# Changing an antibody against a VOC domain-containing protein

The binder, an antibody Fv, starts out covering two neighbouring helical stretches and their adjoining loops on a VOC domain-containing protein from Gammaproteobacteria. All structures and binding outcomes here come from computation, not measurement.

Target sequence: MIEALHLLVLRCKDIEVTKRFYSFLGLIFEKERHGGGPEHYAAMLSDTVFELYPASSEAYEDNSRIGLTVCEDAILPDALSNLGIPIESQHNFHDSIVYVVEDPDGRKVELAVPAHTKG

Starting binder: VH: EVQLVQSGAEVKKPGDSLKISCKGSGYTFTDYPIGWVRQKPGKGLEWMGIIRTKDSFTRYSPSSLGQVSISVDKSISTAYLQWSSLKASDTAMYYCARGLYYLPYDLLFDSIAYWGQGTLVTVSS VL: QSVLTQPPSVSAAPGQKVTISCSGSNSKMERVDMSWYQQLPETAPKLLIYENDERPSGIPDRFSGSKSGTSATLGITGLQTGDEADYYCGTFDLDLLLFVFGTGTKVTVL

Predicted complex (target, then binder):
């Protein structure tokens, strides 16, 4: 039976642009190259390997959606606003506020931030 | 060929207004933000702010906020830096700057690939 | 707050190697790429290094960059009199959400 997500690979129009976006969100990337393959970036997201590879063609499209849980102090709507990153939508989920943004390749990214409950 | 061409040197008095320009060519102007860099005489480089040329969304450094205005006229591929009332401490070389990467969406700007030639502004009392 | 500290000056004889450090003060530096700029006397700066260690076209391979943790280094081998200039590091500051330059280093060729 499946236990965990071990690896996630995103295909990117420009790995440097996408790397900066997810680095802003808190990931620490290492630049890598394996054998004769392309340069790519790898980061750890908990126990998941999070990788950024160049897209295989100019016609690349990826309409998948990624949900990320964010530490209270890591992301604020003010930081997104200050970088000019539009919040496409937001909603409440349990005790979190979920902001939906787009990454540089057009993927929807849900950012679940713990709601400030009192005080 | 990507080029950023700035307006000529200015000699002004305290209290004068001023608007200097930076014209981009050889690329799609609205695909890249434009930043401004100040260098006071004998001092280092100082980031002033950046504008997303597609829609004029602007971010200023703390030292520039409220002191200067950054704007664009995308119909002529030109960015501007503007003072309503110059001070002697505004005497500096001013550079416009463009990054390496296609960046129409956000202002995660980490490198300057192209520089304008600079505009010397002298404000003497 | 987020100051990129460089030594004020370094010097060496022609043909020697110099290194210039650039140090950030917090761990968020691990999440950003460093760039380096050369400013020759009376000229606009130019890009020497981007993405920590990449050279743009036209920059000779005697200029090199590296980054480890919160610190970055520019290396210049085979030092030439034409390398006498001011050198700046630069990066995106994750606290200010803006680009910042280092304090600058004057390289003197003896």
């Amino acid at each position: 039976m499946i236990e965990a997500l071990h690896l996630l690979v995103l295909r990117c129009k420009d790995i440097e642009v996408t790397k900066r976006f997810y680095s802003f969100l808190g990931l620490i990337f290492e630049k890598e190259r394996h054998g004769g393959g392309p340069e790519h970036y790898a980061a750890m997201l908990s126990d998941t390997v999070f990788e950024l590879y160049p897209a295989s063609s100019e016609a690349y499209e990826d309409n998948s959606r990624i949900g990320l849980t964010v530490c209270e102090d890591a992301i604020l709507p003010d930081a997104l606003s200050n970088l000019g990153i539009p919040i496409e939508s937001q909603h409440n989920f349990h005790d979190s506020i979920v902001y939906v943004v787009e990454d540089p390749d057009g993927r929807k990214v849900e950012l679940a931030v713990p709601a400030h409950t009192k005080g | 060929e990507v080029q950023l061409v700035q307006s000529g040197a200015e000699v002004k008095k305290p209290g004068d207004s001023l608007k200097i320009s930076c014209k981009g060519s050889g690329y799609t102007f609205t695909d890249y933000p434009i930043g401004w860099v100040r260098q006071k005489p004998g001092k280092g480089l100082e980031w002033m702010g950046i504008i997303r040329t597609k829609d004029s969304f602007t971010r200023y450094s703390p030292s520039s906020l409220g002191q200067v205005s950054i704007s664009v006229d995308k119909s002529i591929s030109t960015a501007y830096l503007q003072w309503s009332s110059l001070k002697a401490s505004d005497t500096a070389m001013y550079y416009c700057a463009r990054g390496l990467y296609y960046l129409p969406y956000d202002l995660l700007f980490d490198s300057i690939a192209y520089w304008g030639q600079g505009t010397l502004v002298t404000v003497s009392s | 707050q987020s100051v990129l500290t460089q030594p004020p000056s370094v010097s060496a004889a022609p043909g020697q190697k110099v290194t210039i450090s650039c140090s950030g003060s917090n761990s968020k530096m691990e999440r950003v790429d460093m760039s380096w700029y050369q400013q020759l006397p009376e000229t606009a700066p130019k890009l020497l290094i981007y993405e920590n260690d990449e050279r743009p076209s036209g920059i000779p391979d005697r200029f090199s960059g590296s980054k480890s943790g919160t610190s970055a280094t520019l290396g210049i081998t085979g030092l030439q009199t034409g390398d006498e200039a001011d050198y700046y590091c630069g990066t995106f500051d994750l606290d200010l959400l803006l680009f910042v330059f280092g304090t600058g280093t004057k390289v003197t060729v003896l």

Numbering runs sequentially along each chain. Binder residues are marked heavy-chain or light-chain; all others belong to the target.

The covered surface combines charged E16, K19, R20 and K31 with hydrophobic F21, F24 and L83. Each candidate is compared with the template, the best design up to that point.

## Heavy-chain Y101N and light-chain E51I

If you tried heavy-chain Y101N with light-chain E51I, what would you predict for binding?

Result: A predicted improvement. In CDR-H3, tyrosine packed against E16, V17 and R20; the smaller asparagine only grazes that area. In CDR-L2, isoleucine keeps glutamate's packing on E16, shedding both a like-charge clash there and a salt bridge to K31. Neither change can be credited alone, and both enter the template.

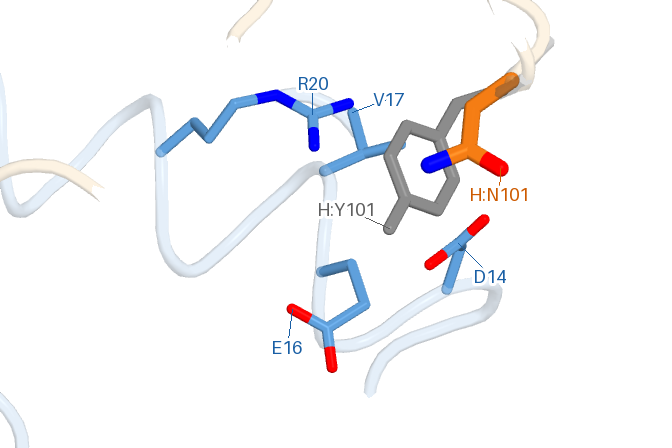
Heavy-chain Y101N, old side chain gray and new orange, with target D14, E16, V17 and R20 in blue. Each close-up shows one of several predicted models, with close polar atoms joined by dashes; the text follows the consensus of the predictions, so the two can differ.

## Heavy-chain L100P

Is the heavy-chain L100P variant predicted to lose or gain affinity relative to the template?

Result: It gains predicted affinity. Neither residue steadily contacts the target, but heavy-chain Y102 now packs against V17, heavy-chain P104 against P86 and heavy-chain R52 against G84. Proline may shape CDR-H3 favourably. The change is kept.

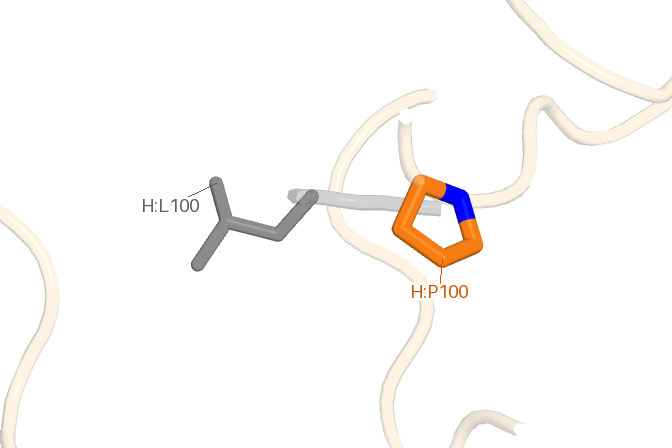
Heavy-chain L100P, with the old binder laid onto the new pose and no target residue near enough to draw.

## Heavy-chain P104L/L107K

Does heavy-chain P104L/L107K leave predicted binding better or worse?

Result: Much worse, by prediction. These CDR-H3 positions lose their packing on P86 and L83 respectively, the pose shifts, and heavy-chain R52 lets go of G84. Charged lysine plausibly suits L83 poorly, though either change could be responsible.

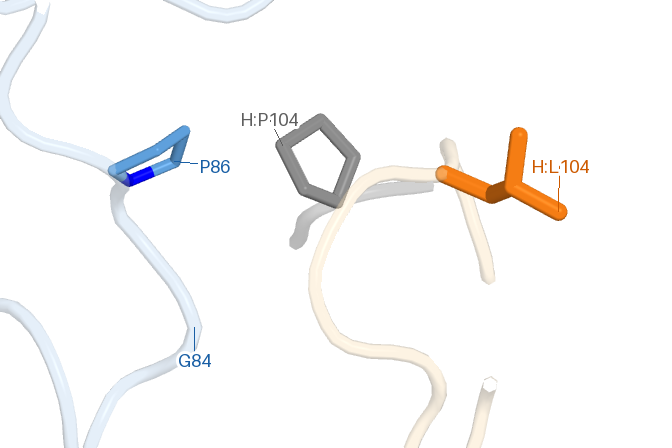
Heavy-chain P104L with target G84 and P86.

## Heavy-chain P104I

Does heavy-chain P104I undermine what the template does well?

Result: Yes, it undermines predicted binding. Isoleucine rests against the target's P104 instead of P86, and heavy-chain R52 stops packing on G84. Proline's backbone constraint may matter more than a larger hydrophobic side chain.

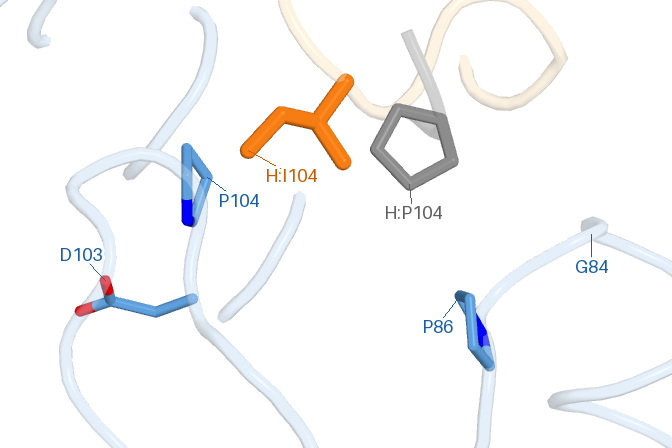
Heavy-chain P104I with target G84, P86, D103 and P104.

## Light-chain I51E

Is the light-chain I51E variant predicted to bind less well than the template?

Result: No, comparable binding is predicted. Glutamate packs against E16 as isoleucine does, bringing back the like charge but not the K31 salt bridge. This reversal suggests that the earlier paired gain owed more to heavy-chain Y101N. Isoleucine stays.

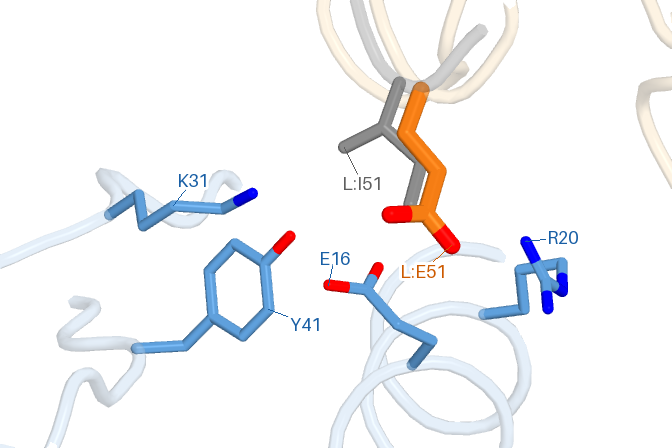
Light-chain I51E with target E16, R20, K31 and Y41.

## Heavy-chain F109P and light-chain R31T

Is complex formation favoured or disfavoured by heavy-chain F109P with light-chain R31T?

Result: Strongly disfavoured in the model. In CDR-L1, short threonine packs against G26 and I28 but lacks arginine's hydrogen bonds to the S23 and F24 backbone. In CDR-H3, proline, like phenylalanine, only skims R20, yet it might distort the loop: heavy-chain Y105 loses its hydrogen bond to D103.

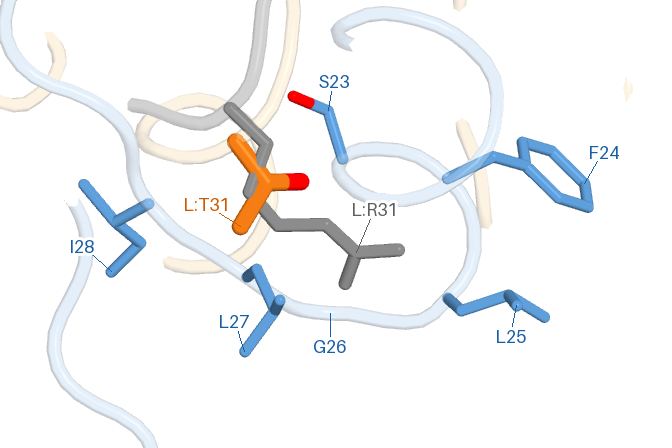
Light-chain R31T with target S23 through I28.

## Heavy-chain R52N

What would you predict for binding if you tried heavy-chain R52N?

Result: A large predicted decline. This CDR-H2 arginine packed against G84 and hydrogen-bonded to its backbone. Asparagine, probably too short, makes no lasting contact, and heavy-chain F57 also leaves G84.

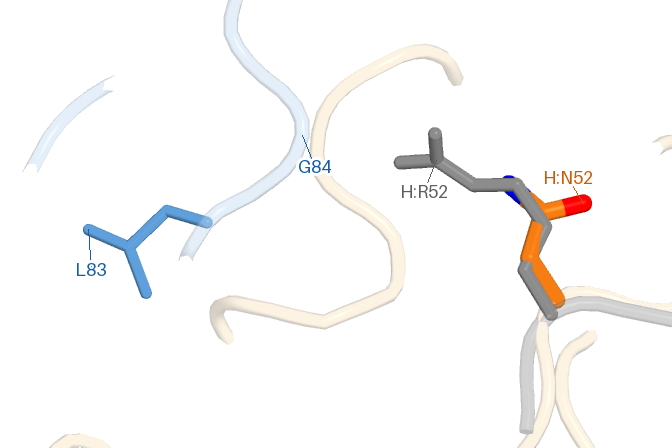
Heavy-chain R52N with target L83 and G84.

## Light-chain E30R/L97I

Can you tell whether light-chain E30R/L97I loses or gains predicted affinity?

Result: It loses predicted affinity. In CDR-L1, arginine packs against I28 as glutamate did. In CDR-L3, isoleucine keeps N82 and L83 but misses A79, and heavy-chain R59 loses its hydrogen bond to N82. Either the reversed charge or the altered branching could be the cause.

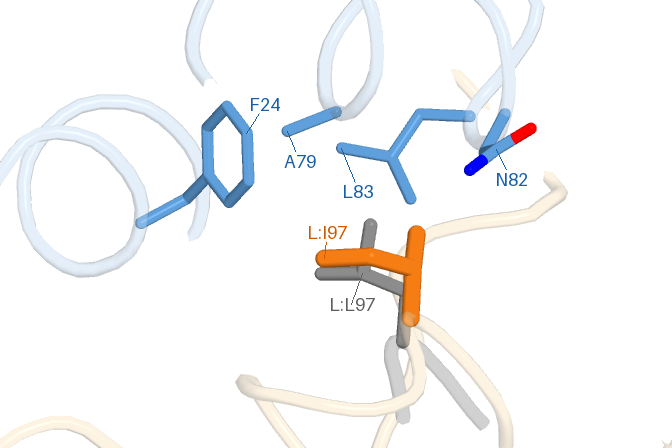
Light-chain L97I with target F24, A79, N82 and L83.

## Heavy-chain Y105L/F109L

Is modelled binding better or worse with heavy-chain Y105L/F109L?

Result: Worse, as modelled. The CDR-H3 tyrosine packed against target F21, I85, D103 and P104 and hydrogen-bonded to the E102 and D103 backbone; the phenylalanine only brushed R20. Neither leucine holds a contact. Losing the tyrosine's ring and hydroxyl is a likely explanation, though not isolated here.

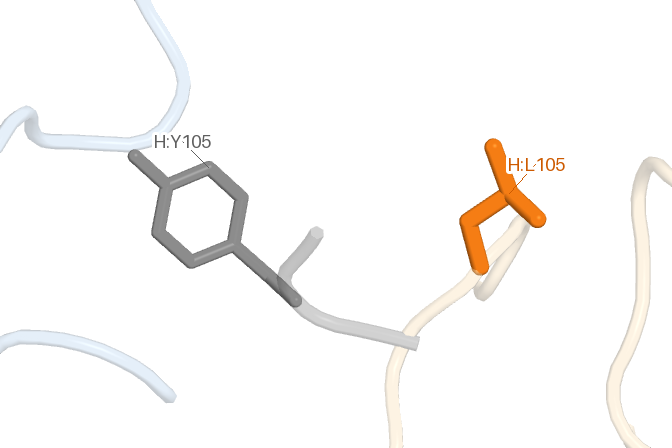
Heavy-chain Y105L, with the old binder laid onto the new pose and no target residue within drawing range.

## Light-chain L94P

Does light-chain L94P undermine the template's modelled hold on the target?

Result: No, it is predicted to build on it. Proline gives up leucine's packing on F24 and makes no steady contact, while heavy-chain L108 gains L83 and light-chain R31 gains S23. Other contacts are lost, so the gain is not clearly explained; a stiffer CDR-L3 is one possibility. The change joins the template.

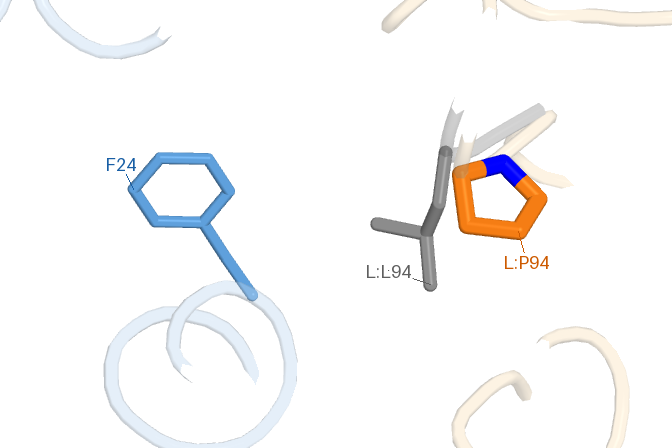
Light-chain L94P with target F24.

## Light-chain R31K/V32H

Would light-chain R31K/V32H be expected to bind less well?

Result: Yes, much weaker binding is predicted. In CDR-L1, arginine packed against S23 and G26; lysine packs against G26 and I28 and hydrogen-bonds through its backbone to K19 and S23. Histidine reaches S23, which valine did not. However, light-chain D33 loses its R20 salt bridge and heavy-chain L108 leaves L83, perhaps outweighing those additions.

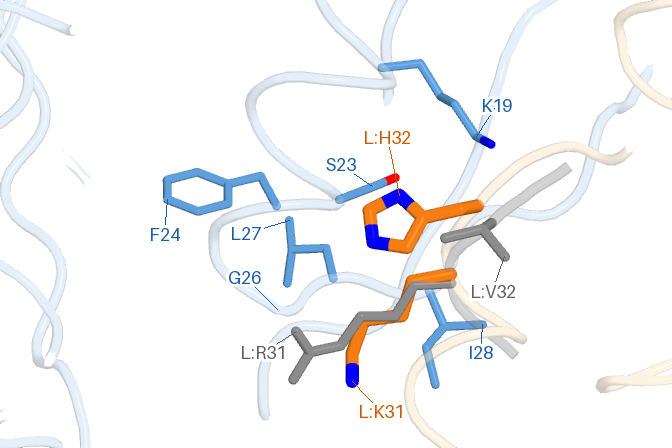
Light-chain R31K/V32H with target K19, S23, F24, G26, L27 and I28.

## Heavy-chain F57L/L108G

Does heavy-chain F57L/L108G favour or disfavour complex formation?

Result: It is predicted to disfavour it strongly, and no reliable binding arrangement emerges. The CDR-H2 phenylalanine covered N82 and G84, while the CDR-H3 leucine lay against R20, F24 and L83. Removing an aromatic ring and a whole side chain probably sacrifices too much packing.

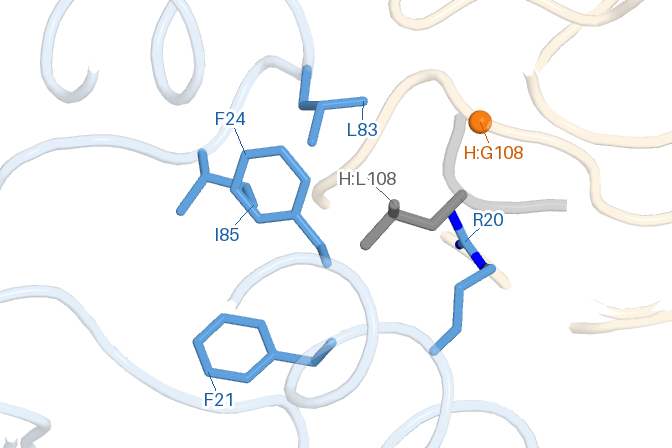
Heavy-chain L108G with target R20, F21, F24, L83 and I85.

## Heavy-chain R59S/Y105T

If you tried heavy-chain R59S/Y105T, what outcome would you anticipate?

Result: A steep decline in predicted binding. In CDR-H2, serine loses arginine's hydrogen bond to the N82 backbone. Threonine merely grazes L83, abandoning tyrosine's contacts with target F21, I85, E102 and P104. Both replacements have hydroxyls but seem to lack the reach.

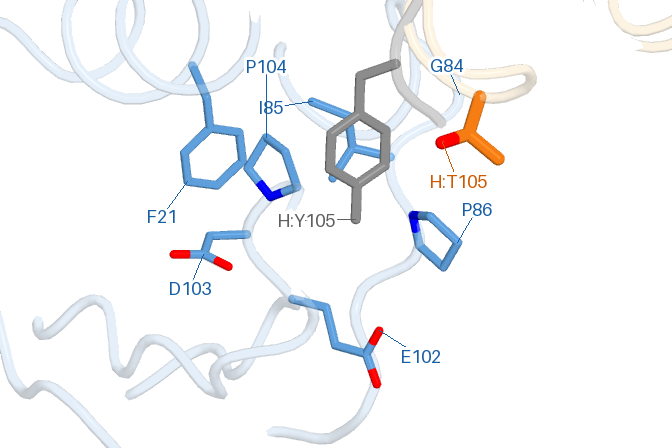
Heavy-chain Y105T with target F21, G84–P86 and E102–P104.

## Heavy-chain L103N

Is heavy-chain L103N predicted to lose or gain affinity?

Result: It loses much predicted affinity. Asparagine packs against V17, which leucine scarcely reached, but heavy-chain Y102 loses V17 and R20, and light-chain D33 loses its R20 salt bridge. Leucine may serve mainly to position its CDR-H3 neighbours.

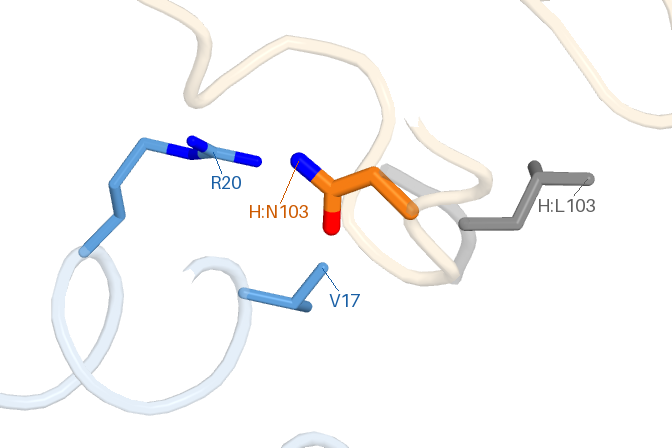
Heavy-chain L103N with target V17 and R20.

## Heavy-chain D110M

Tell me whether heavy-chain D110M leaves computed binding better or worse.

Result: Worse, in the prediction. At the base of CDR-H3, methionine replaces aspartate's salt bridge to R20 with packing, and light-chain D33 loses its bridge too. R20 appears to prefer a negatively charged partner here.

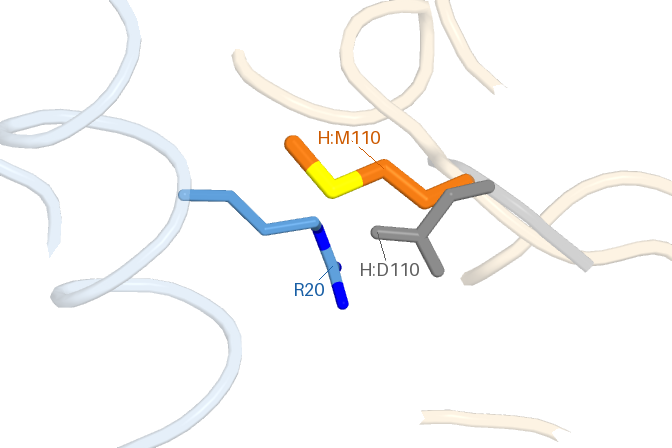
Heavy-chain D110M with target R20.

## Heavy-chain Y105K/L108Y

Does heavy-chain Y105K/L108Y undermine the template's strengths?

Result: Yes, predicted binding suffers severely, and the model finds no convincing placement. Lysine puts a charge where tyrosine met hydrophobic F21 and I85, and the new tyrosine may be too bulky for leucine's place among R20, F24 and L83. Their effects cannot be separated.

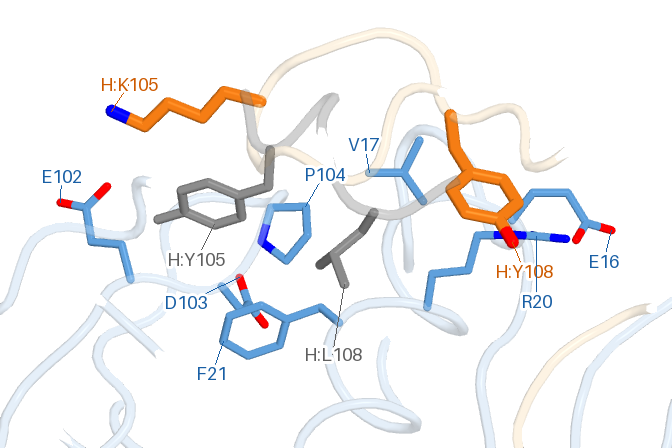
Heavy-chain Y105K/L108Y laid onto the template's pose, with target E16, V17, R20, F21 and E102–P104.

## Heavy-chain Y105H

Would the heavy-chain Y105H variant be predicted to bind less well?

Result: Yes, weaker binding is predicted. Histidine keeps tyrosine's packing partners and its hydrogen bond to E102, and adds D103. Yet heavy-chain L108 and light-chain D33 lose their hold on R20. The smaller, more polar ring may seat the loop less well.

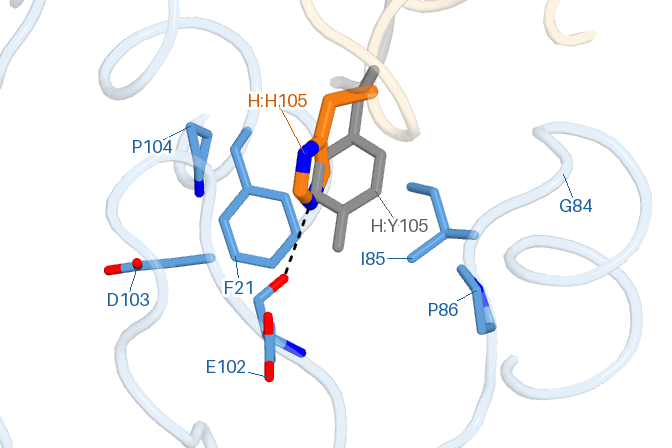
Heavy-chain Y105H with target F21, G84–P86 and E102–P104.

## What this target wants from a binder

The best design carries heavy-chain L100P/Y101N and light-chain E51I/L94P. It is predicted to bind far better than the starting binder, with a confidently modelled interface.

Final binder: VH: EVQLVQSGAEVKKPGDSLKISCKGSGYTFTDYPIGWVRQKPGKGLEWMGIIRTKDSFTRYSPSSLGQVSISVDKSISTAYLQWSSLKASDTAMYYCARGPNYLPYDLLFDSIAYWGQGTLVTVSS VL: QSVLTQPPSVSAAPGQKVTISCSGSNSKMERVDMSWYQQLPETAPKLLIYINDERPSGIPDRFSGSKSGTSATLGITGLQTGDEADYYCGTFDPDLLLFVFGTGTKVTVL

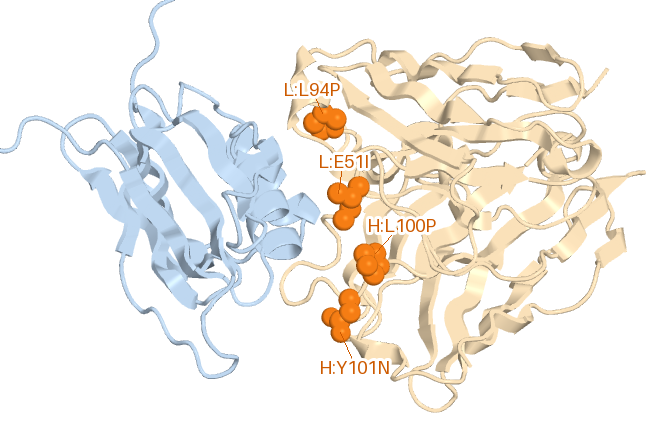
The final complex, target pale blue and binder pale orange, with side chains that differ from the start as orange spheres.

The predictions favour a hydrophobic centre. Heavy-chain L107 and L108 and light-chain F92 and L97 gather around L83, while heavy-chain Y105 lays its ring against F21 and I85 and hydrogen-bonds to the E102 backbone.

Around that centre, they favour long arginines at heavy-chain 52 and 59 to reach the G84 and N82 backbone, with heavy-chain F57 alongside. Acidic heavy-chain D110 and light-chain D33 pair with R20, heavy-chain Y102 covers E16, V17 and R20, and light-chain R31 rests against S23 and G26. Light-chain 51 accepts isoleucine or glutamate.

Residues with little direct contact also count: the predictions favour proline at heavy-chain 100 and light-chain 94, and leucine at heavy-chain 103. They argue against shortening heavy-chain R52, neutralising heavy-chain D110, or replacing heavy-chain P104 or Y105. Changes at heavy-chain 57, 59, 107 and 108 and light-chain 31 and 97 also accompany losses, but only in pairs, so caution there is less firmly grounded.